The target is a helix-turn-helix transcriptional regulator from Fructilactobacillus sanfranciscensis.

Target sequence: MKEYPKDPEFKRFYDEEASKTELALAVKSLRDQFGLSQVEFAKLVGKTQPIISRIETGETNPSFKLLNEIADKTNKKIEIKFV

Starting minibinder sequence: STIVISPKKLKRYKAYFLYARFLRAKIKAKLKKKGKLKGKDEEDEEAIDKEFMKVMEKGITADQFLQNPELTDLGMKKGKEYLKSLKDQ

Computed backbone of the complex, before any changes:
């Protein structure tokens, strides 16, 4: 695998996108635990499929309020740690 | 049932992220060229979402990126193309 990223401009862009990736993957992983499609998961959490898609692809960075709504509807709790 | 995000999964999902963002940017540009975007924020996003989901039904899935490390290079390539497309606008 090539060493990545070497281009300073792309590295900055890549690093900035990384902050969205953890939340997106967390939402995707939660949906996977339920074995649901985006449409089905959207119904479970009281949202629409486009909203779930935007979160999972990073087009939208979900607010903490939205994350709490998802957690409540899936009977989960959000735990935040500064490491 | 704790969700644990490994650095390996995160790296692979970043590649999917860039692939998806590239495809969405191409769709937006195509719809704009065809005069199908009105400059209204949410109406335009809904039009883009509709086409994006159709394209992604036939595209490479998030699960494929997570399971296949060779796709990471493809995602990084698309990320560079996406960044270039933002600069050309």
């Amino acid at each position: 695998m090539k060493e990545y990223p070497k281009d300073p401009e792309f590295k900055r862009f890549y690093d900035e996108e990384a902050s969205k990736t953890e939340l997106a993957l967390a939402v995707k992983s939660l949906r996977d635990q339920f074995g649901l499609s985006q449409v089905e998961f959207a119904k479970l959490v009281g949202k629409t499929q486009p909203i779930i898609s935007r979160i999972e692809t990073g087009e939208t960075n979900p607010s903490f309020k939205l994350l709490n709504e998802i957690a409540d509807k899936t009977n989960k709790k959000i735990e935040i740690k500064f490491v | 049932s704790t969700i644990v995000i490994s650095p390996k999964k995160l790296k692979r999902y970043k590649a999917y992220f860039l692939y998806a963002r590239f495809l969405r940017a191409k769709i937006k540009a195509k719809l704009k060229k065809k005069g199908k975007l009105k400059g209204k924020d949410e109406e335009d996003e809904e039009a883009i979402d509709k086409e994006f989901m159709k394209v992604m039904e036939k595209g490479i899935t998030a699960d494929q990126f997570l399971q296949n490390p060779e796709l990471t290079d493809l995602g990084m390539k698309k990320g560079k193309e996406y960044l270039k497309s933002l600069k050309d606008q």

Every structure and effect described here comes from computational prediction, not from measurement.

## Design 1

What is the verdict on the binder edits K14→Q + L18→F + K26→Q: tighter, looser or the same binding?

Result: Tighter than the start, by prediction. In helix 1, Q14 gains a hydrogen bond to target T21. The larger F18 keeps leucine's contacts with target F13 and Y14 and adds F10 and E17, plausibly filling this aromatic patch better. Position 26 has no lasting target contact. No edit can be credited alone, and all three carry forward.

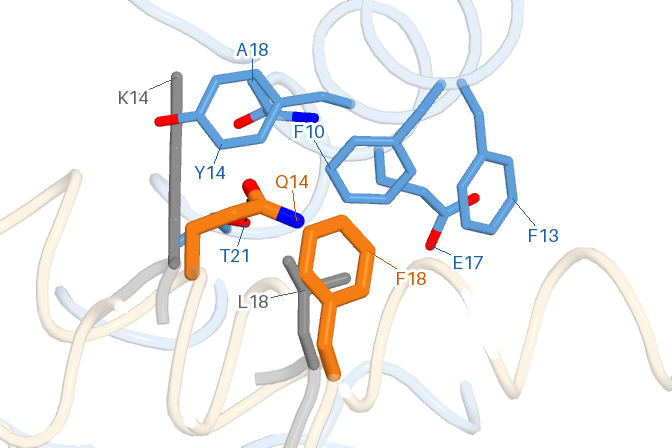
K14→Q and L18→F near target F10, F13, Y14 and T21, with old side chains gray, new ones orange and target residues blue. Each close-up shows one of several predicted models, with close polar atoms joined by dashes; some don't hold up in repeat predictions, and the text doesn't count them.

## Design 2

What happens to binding when the binder carries R21→K + S85→A?

Result: Predicted binding stays level, so neither edit is kept. In helix 1, lysine preserves arginine's salt bridge to target E17 and hydrogen bond to the G58 backbone, but loses the bridge to E59. Position 85, in helix 4, lies off the interface.

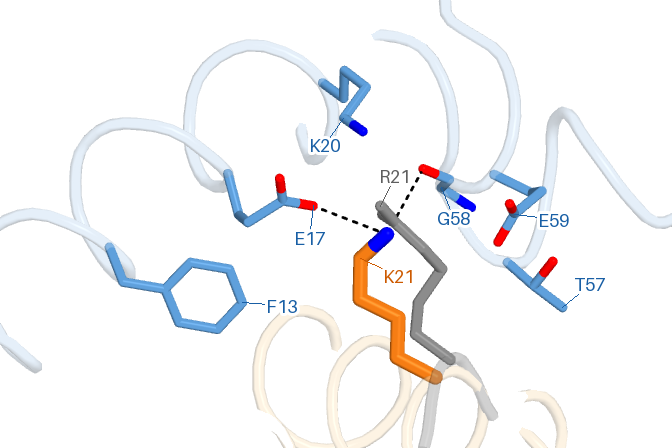
R21→K near target E17, K20, G58 and E59.

## Design 3

Is Q14→D + M76→Y an upgrade over the best design so far?

Result: No, it is a large predicted downgrade, with no reliable placement on the target. Binder Q14 lay against target E17, which aspartate may repel. Binder M76, in helix 4, touched target F10 and Y14, so the bulkier tyrosine could also contribute.

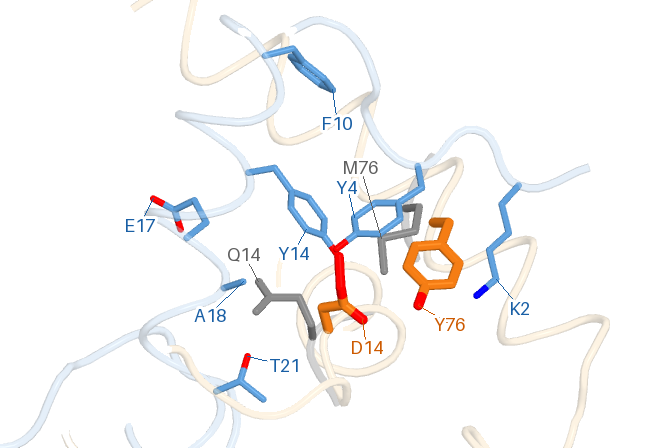
Q14→D and M76→Y near target F10, Y14, E17 and T21.

## Design 4

After A62→L + L66→I, does binding go down?

Result: Yes, predicted binding falls sharply. In helix 3, position 62 grazes target K28 before and after, while position 66 loses its faint touch on L25. Elsewhere, binder I3, I5 and Y13 lose contact with target L30, A26 and T21, respectively. The small local changes do not explain so large a drop.

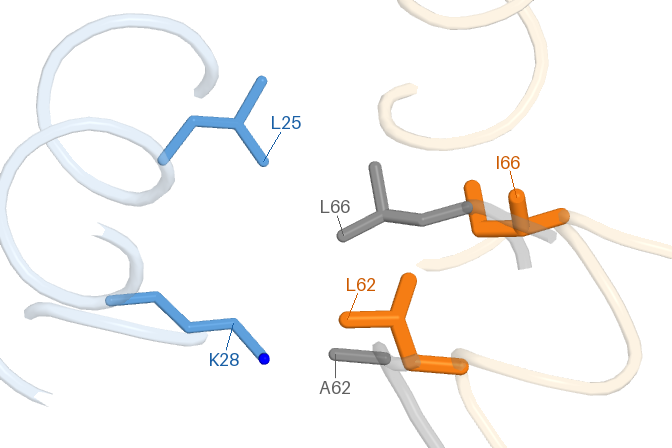
A62→L and L66→I near target L25 and K28.

## Design 5

If F18→L + R21→K + M76→Y were made, would binding suffer?

Result: No, it is predicted to hold steady, and the edits are set aside. Binder L18 loses target F10, K21 keeps the bridge to target E17 but not E59, and Y76 rests on target M1 and Y14. Tyrosine is tolerated here, which points to Q14→D as the likelier problem in Design 3.

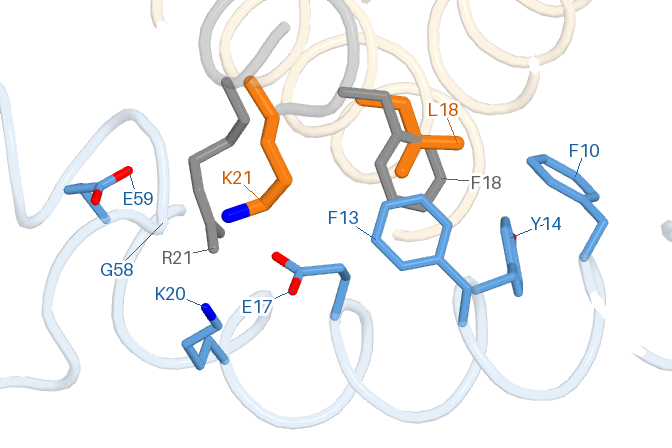
F18→L and R21→K near target F10, F13, E17 and E59.

## Design 6

Does M76→I + L83→M give tighter, looser or the same binding?

Result: The same, as modelled, so the best design so far stands. In helix 4, I76 still meets target F10 and Y14, and M83 still meets target E9, F10 and F13. These hydrophobic side chains seem to cover the aromatic patch about as well as the old ones.

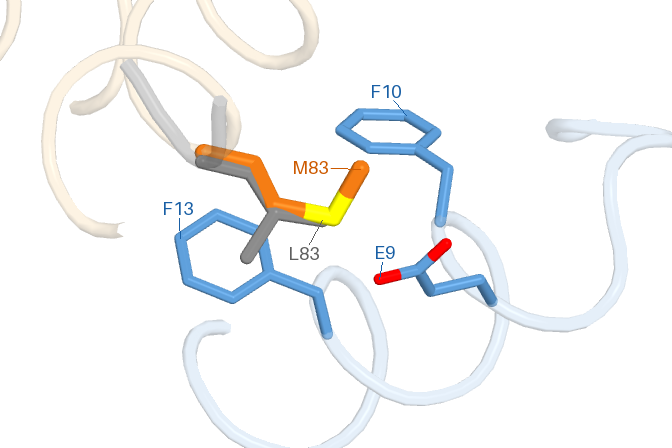
L83→M near target E9, F10 and F13.

## Design 7

How does binding respond to F18→W + G79→D?

Result: Predicted binding deteriorates severely, and the binder's placement becomes uncertain. Binder F18 and, more faintly, G79 in helix 4 both touched target F10 and F13. Tryptophan may overfill that space, or aspartate may bury a charge against the rings.

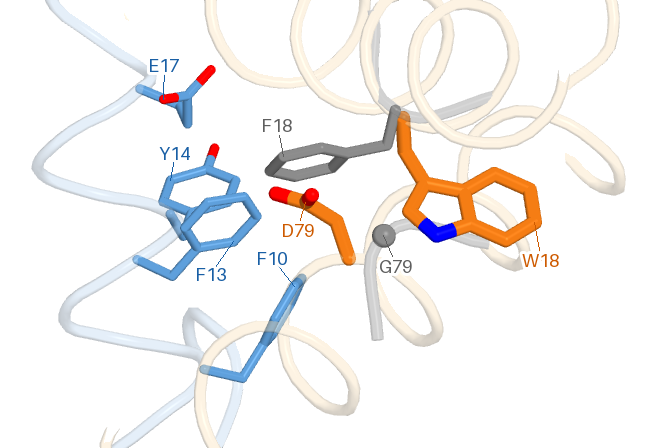
F18→W and G79→D laid onto the earlier pose, near target F10, F13, Y14 and E17.

## Design 8

Does I5→H + K87→R improve on the best design so far?

Result: No, it is a steep computed downgrade, without a dependable bound structure. Binder loop residue I5 lay against target E22, L25 and A26, a partly hydrophobic surface that may suit polar histidine poorly. Arginine could in principle keep binder K87's salt bridge to target E9, so it seems the milder edit.

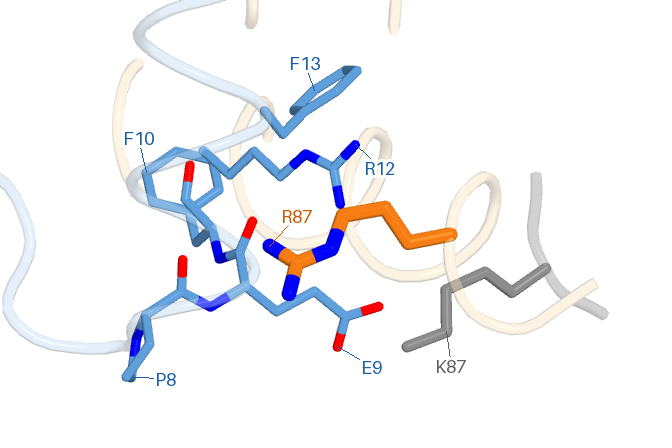
K87→R laid onto the earlier pose, near target E9, R12 and F13.

## Design 9

With Y13→R + K80→F, does binding drop?

Result: Yes, predicted binding drops greatly, and no convincing complex emerges. Binder Y13, in helix 1, nestled among target T21, A24, L25 and K28 and hydrogen-bonded to the E56 backbone. Arginine removes the ring and may repel K28. The helix 4 edit at position 80, facing target F10, could also matter.

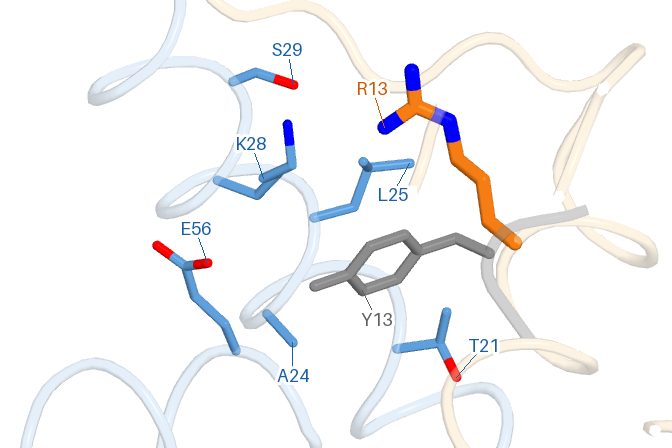
Y13→R laid onto the earlier pose, near target L25, K28 and E56.

## Design 10

Would binding suffer with Y13→D + R24→K?

Result: Yes, it is predicted to suffer badly, leaving the new contacts uncertain. Lysine retains the charge that paired binder R24 with target E59. Suspicion therefore falls on position 13, where a short, charged aspartate is unlikely to replace a ring against target A24 and L25.

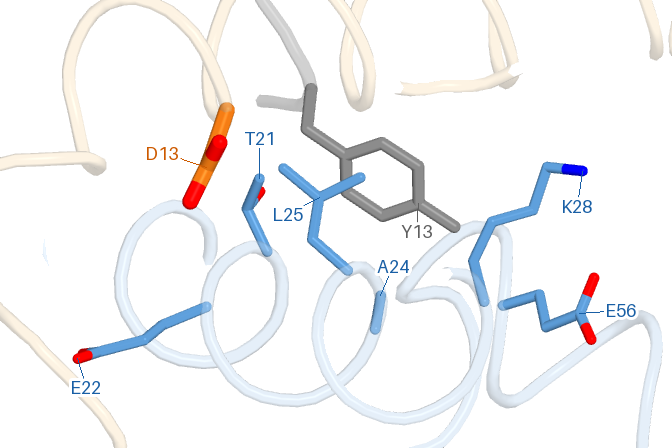
Y13→D near target T21, A24, L25 and K28.

## Design 11

What is the verdict on F17→H + F18→I: tighter, looser or unchanged?

Result: Looser, by prediction. In helix 1, H17 gains hydrogen bonds to target T21 and the T57 and G58 backbone, but loses A24. Binder I18 loses target F10 and E17, and binder Q14 switches its hydrogen bond from target T21 to Y14. The added polar bonds apparently do not offset these changes.

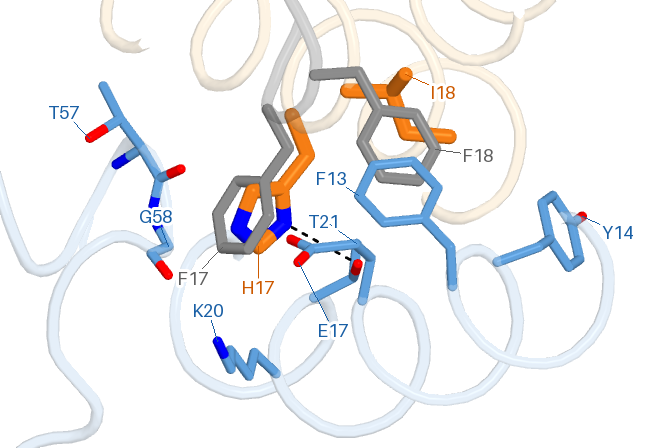
F17→H and F18→I near target F13, Y14, T21, T57 and G58.

## Design 12

What happens to binding with F18→L + R24→D?

Result: It is expected to deteriorate. Position 24, in helix 1, trades a salt bridge with target E59 for a like-charge encounter, and binder E42 loses its bridge to target R54. Binder L18 covers less of the target, but leucine is tolerated in Design 5, so the charge reversal is the likelier cause.

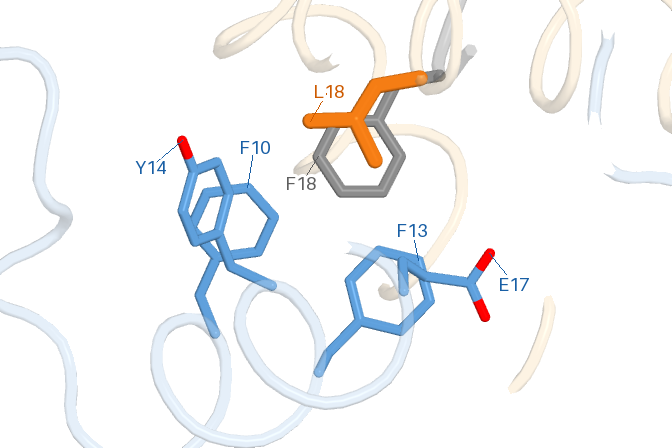
F18→L near target F10, F13, Y14 and E17.

## Design 13

Is F18→L + R21→K an upgrade over the best design so far?

Result: No, it is a predicted sideways move and is not kept. Binder L18 touches only target F13 and Y14, just as in Design 12, while K21 bridges target E17 and E59. This strengthens the case that R24→D drives that design's loss.

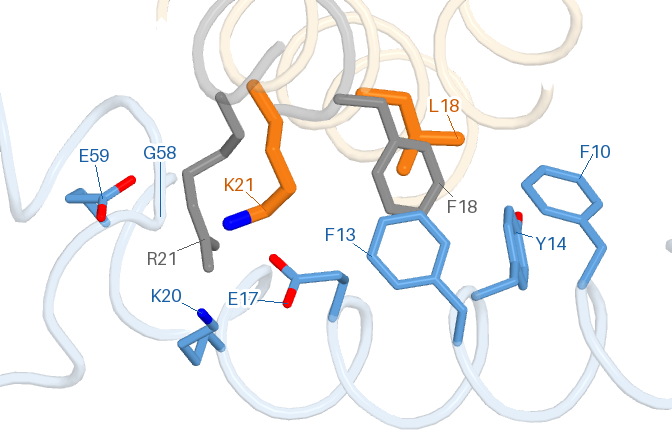
F18→L and R21→K near target F13, Y14, E17 and E59.

## Design 14

After F17→V + L83→Y, does binding go down?

Result: No, predicted binding goes up instead, and both edits carry forward. Binder Y83 keeps leucine's contacts with target E9, F10 and F13 and adds a hydrogen bond to E9. A ring with a hydroxyl plausibly suits this aromatic patch with its acidic edge. The smaller V17 gives up target K20, T21, A24 and G58, keeping only T57. Its contacts suggest no benefit, but neither edit is tested alone.

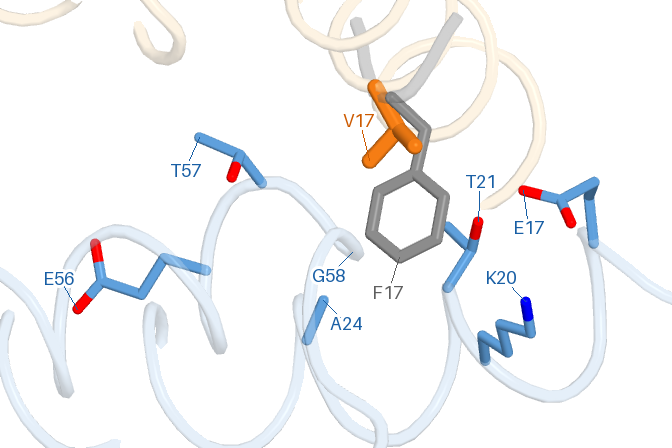
F17→V near target K20, T21, A24, T57 and G58.

## Design 15

If E42→F + D49→N were made, would binding suffer?

Result: Yes, modelled binding suffers. Both helix 2 acids formed salt bridges with target R54. Now F42 has no stable contact, and N49 touches target P50 and hydrogen-bonds to Q49. Binder R24's bridge to target E59 also disappears. Lost charge pairing probably explains the decline.

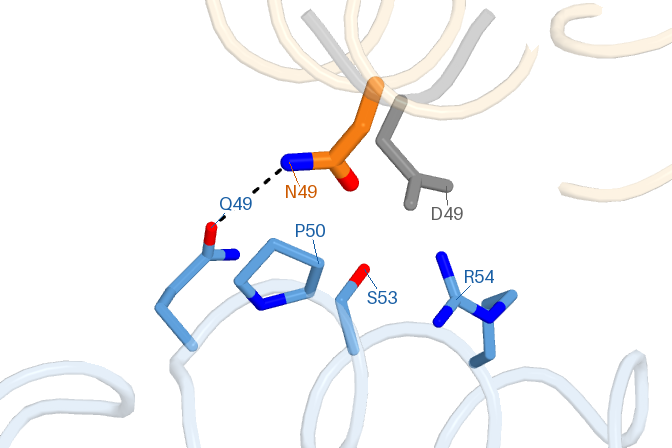
D49→N near target Q49, P50, S53 and R54.

## Design 16

Is binding tighter, looser or the same with Y16→W + E45→Y + D49→W?

Result: Much looser, as computed. In helix 1, position 16 loses target T57. In helix 2, Y45 leans on target R54 and removes a like-charge pairing with E59, but W49 exchanges target P50 and the R54 salt bridge for contact with S53. Bulky rings may fit this polar surface poorly, though the edits cannot be separated.

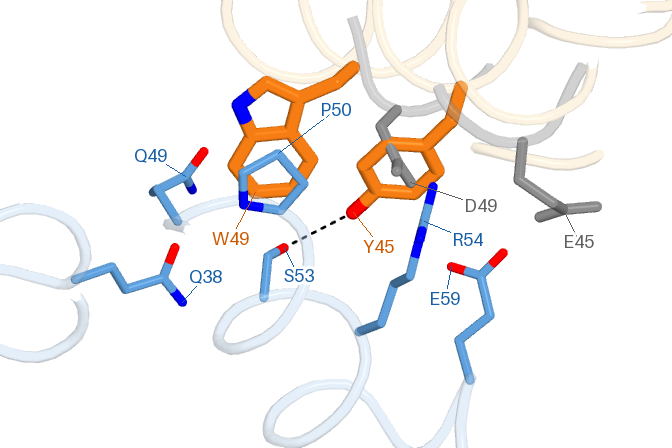
E45→Y and D49→W near target P50, S53, R54 and E59.

## Design 17

What happens to binding when the binder carries I3→T + R21→Y + Y83→G?

Result: Predicted binding stays level, and nothing is kept. Binder loop residue T3 loses target S29 and L30 and only brushes Q33, while G83 loses all of tyrosine's contacts. Binder Y21 replaces salt bridges with hydrogen bonds to target E17 and K20 and reaches F13. Gains there may offset the losses, or positions 3 and 83 may matter less than their contacts suggest.

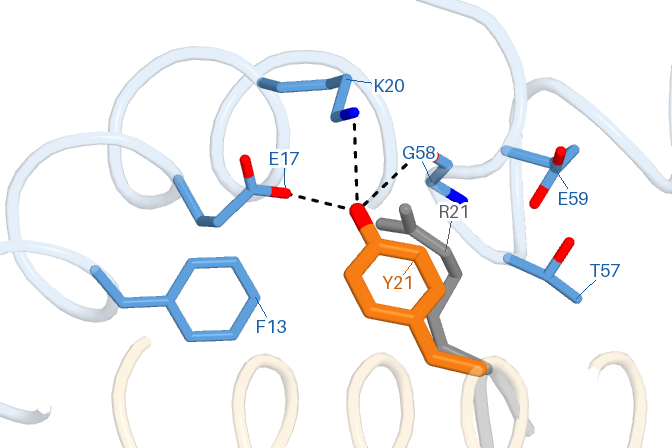
R21→Y near target F13, E17, K20 and G58.

## Design 18

Is D49→W + G79→Q a step up from the best design so far?

Result: No, it is a major predicted downgrade, with no trustworthy binding arrangement. Tryptophan again removes an acidic partner of target R54, and glutamine may crowd target F10 and F13 where glycine fitted. Either could be responsible.

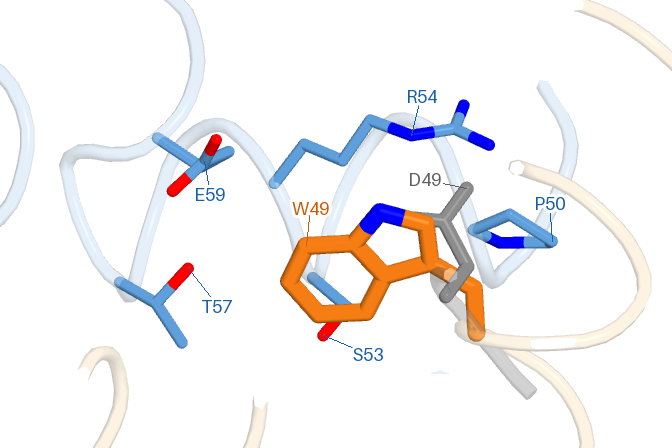
D49→W near target P50, S53 and R54.

## Design 19

Following Y13→I + K80→Y, does binding fall?

Result: Yes, predicted binding falls steeply. Binder I13 keeps target T21 and L25 but loses A24, K28 and E56, including the backbone hydrogen bond. Binder Y80 retains lysine's contacts with target Y4 and F10. Position 13 is thus the likelier cause, suggesting that hydrophobicity alone is not enough there.

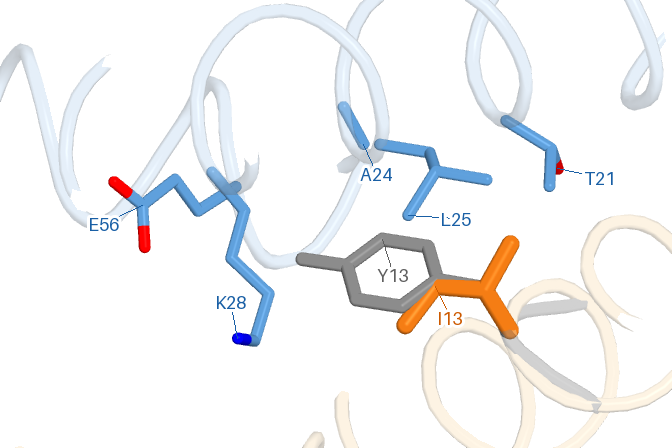
Y13→I near target T21, A24, L25, K28 and E56.

## What the predictions favor

The overall best is Design 14, which carries K14→Q + F17→V + L18→F + K26→Q + L83→Y and is predicted to bind far better than the start.

Final sequence: STIVISPKKLKRYQAYVFYARFLRAQIKAKLKKKGKLKGKDEEDEEAIDKEFMKVMEKGITADQFLQNPELTDLGMKKGKEYYKSLKDQ

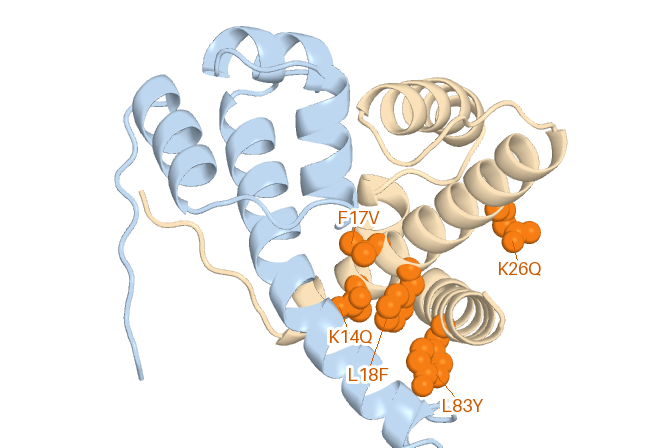
The final complex, with the target pale blue, the binder pale orange and side chains that differ from the start as orange spheres.

In binder helix 1, the predictions favor tyrosine at 13, reaching target L25 and the E56 backbone, and neutral, polar glutamine at 14 beside target T21. Position 17 can be small and hydrophobic, and 21 accepts arginine, lysine or tyrosine in the combinations tried.

Over the target's aromatic F10, F13 and Y14, they favor binder F18, M76 and Y83, with room for similar hydrophobic residues. On the polar side they favor complementary charges: a positive residue at binder 24 for target E59, and acids at 42 and 49 for target R54.

Since every edit comes in a combination, the cautions are inferences. The predictions disfavor replacing binder Y13 or G79, acids at 14 or 24, tryptophan at 18 or 49, histidine at 5, and altering A62 and L66 together, however slight their contact with the target.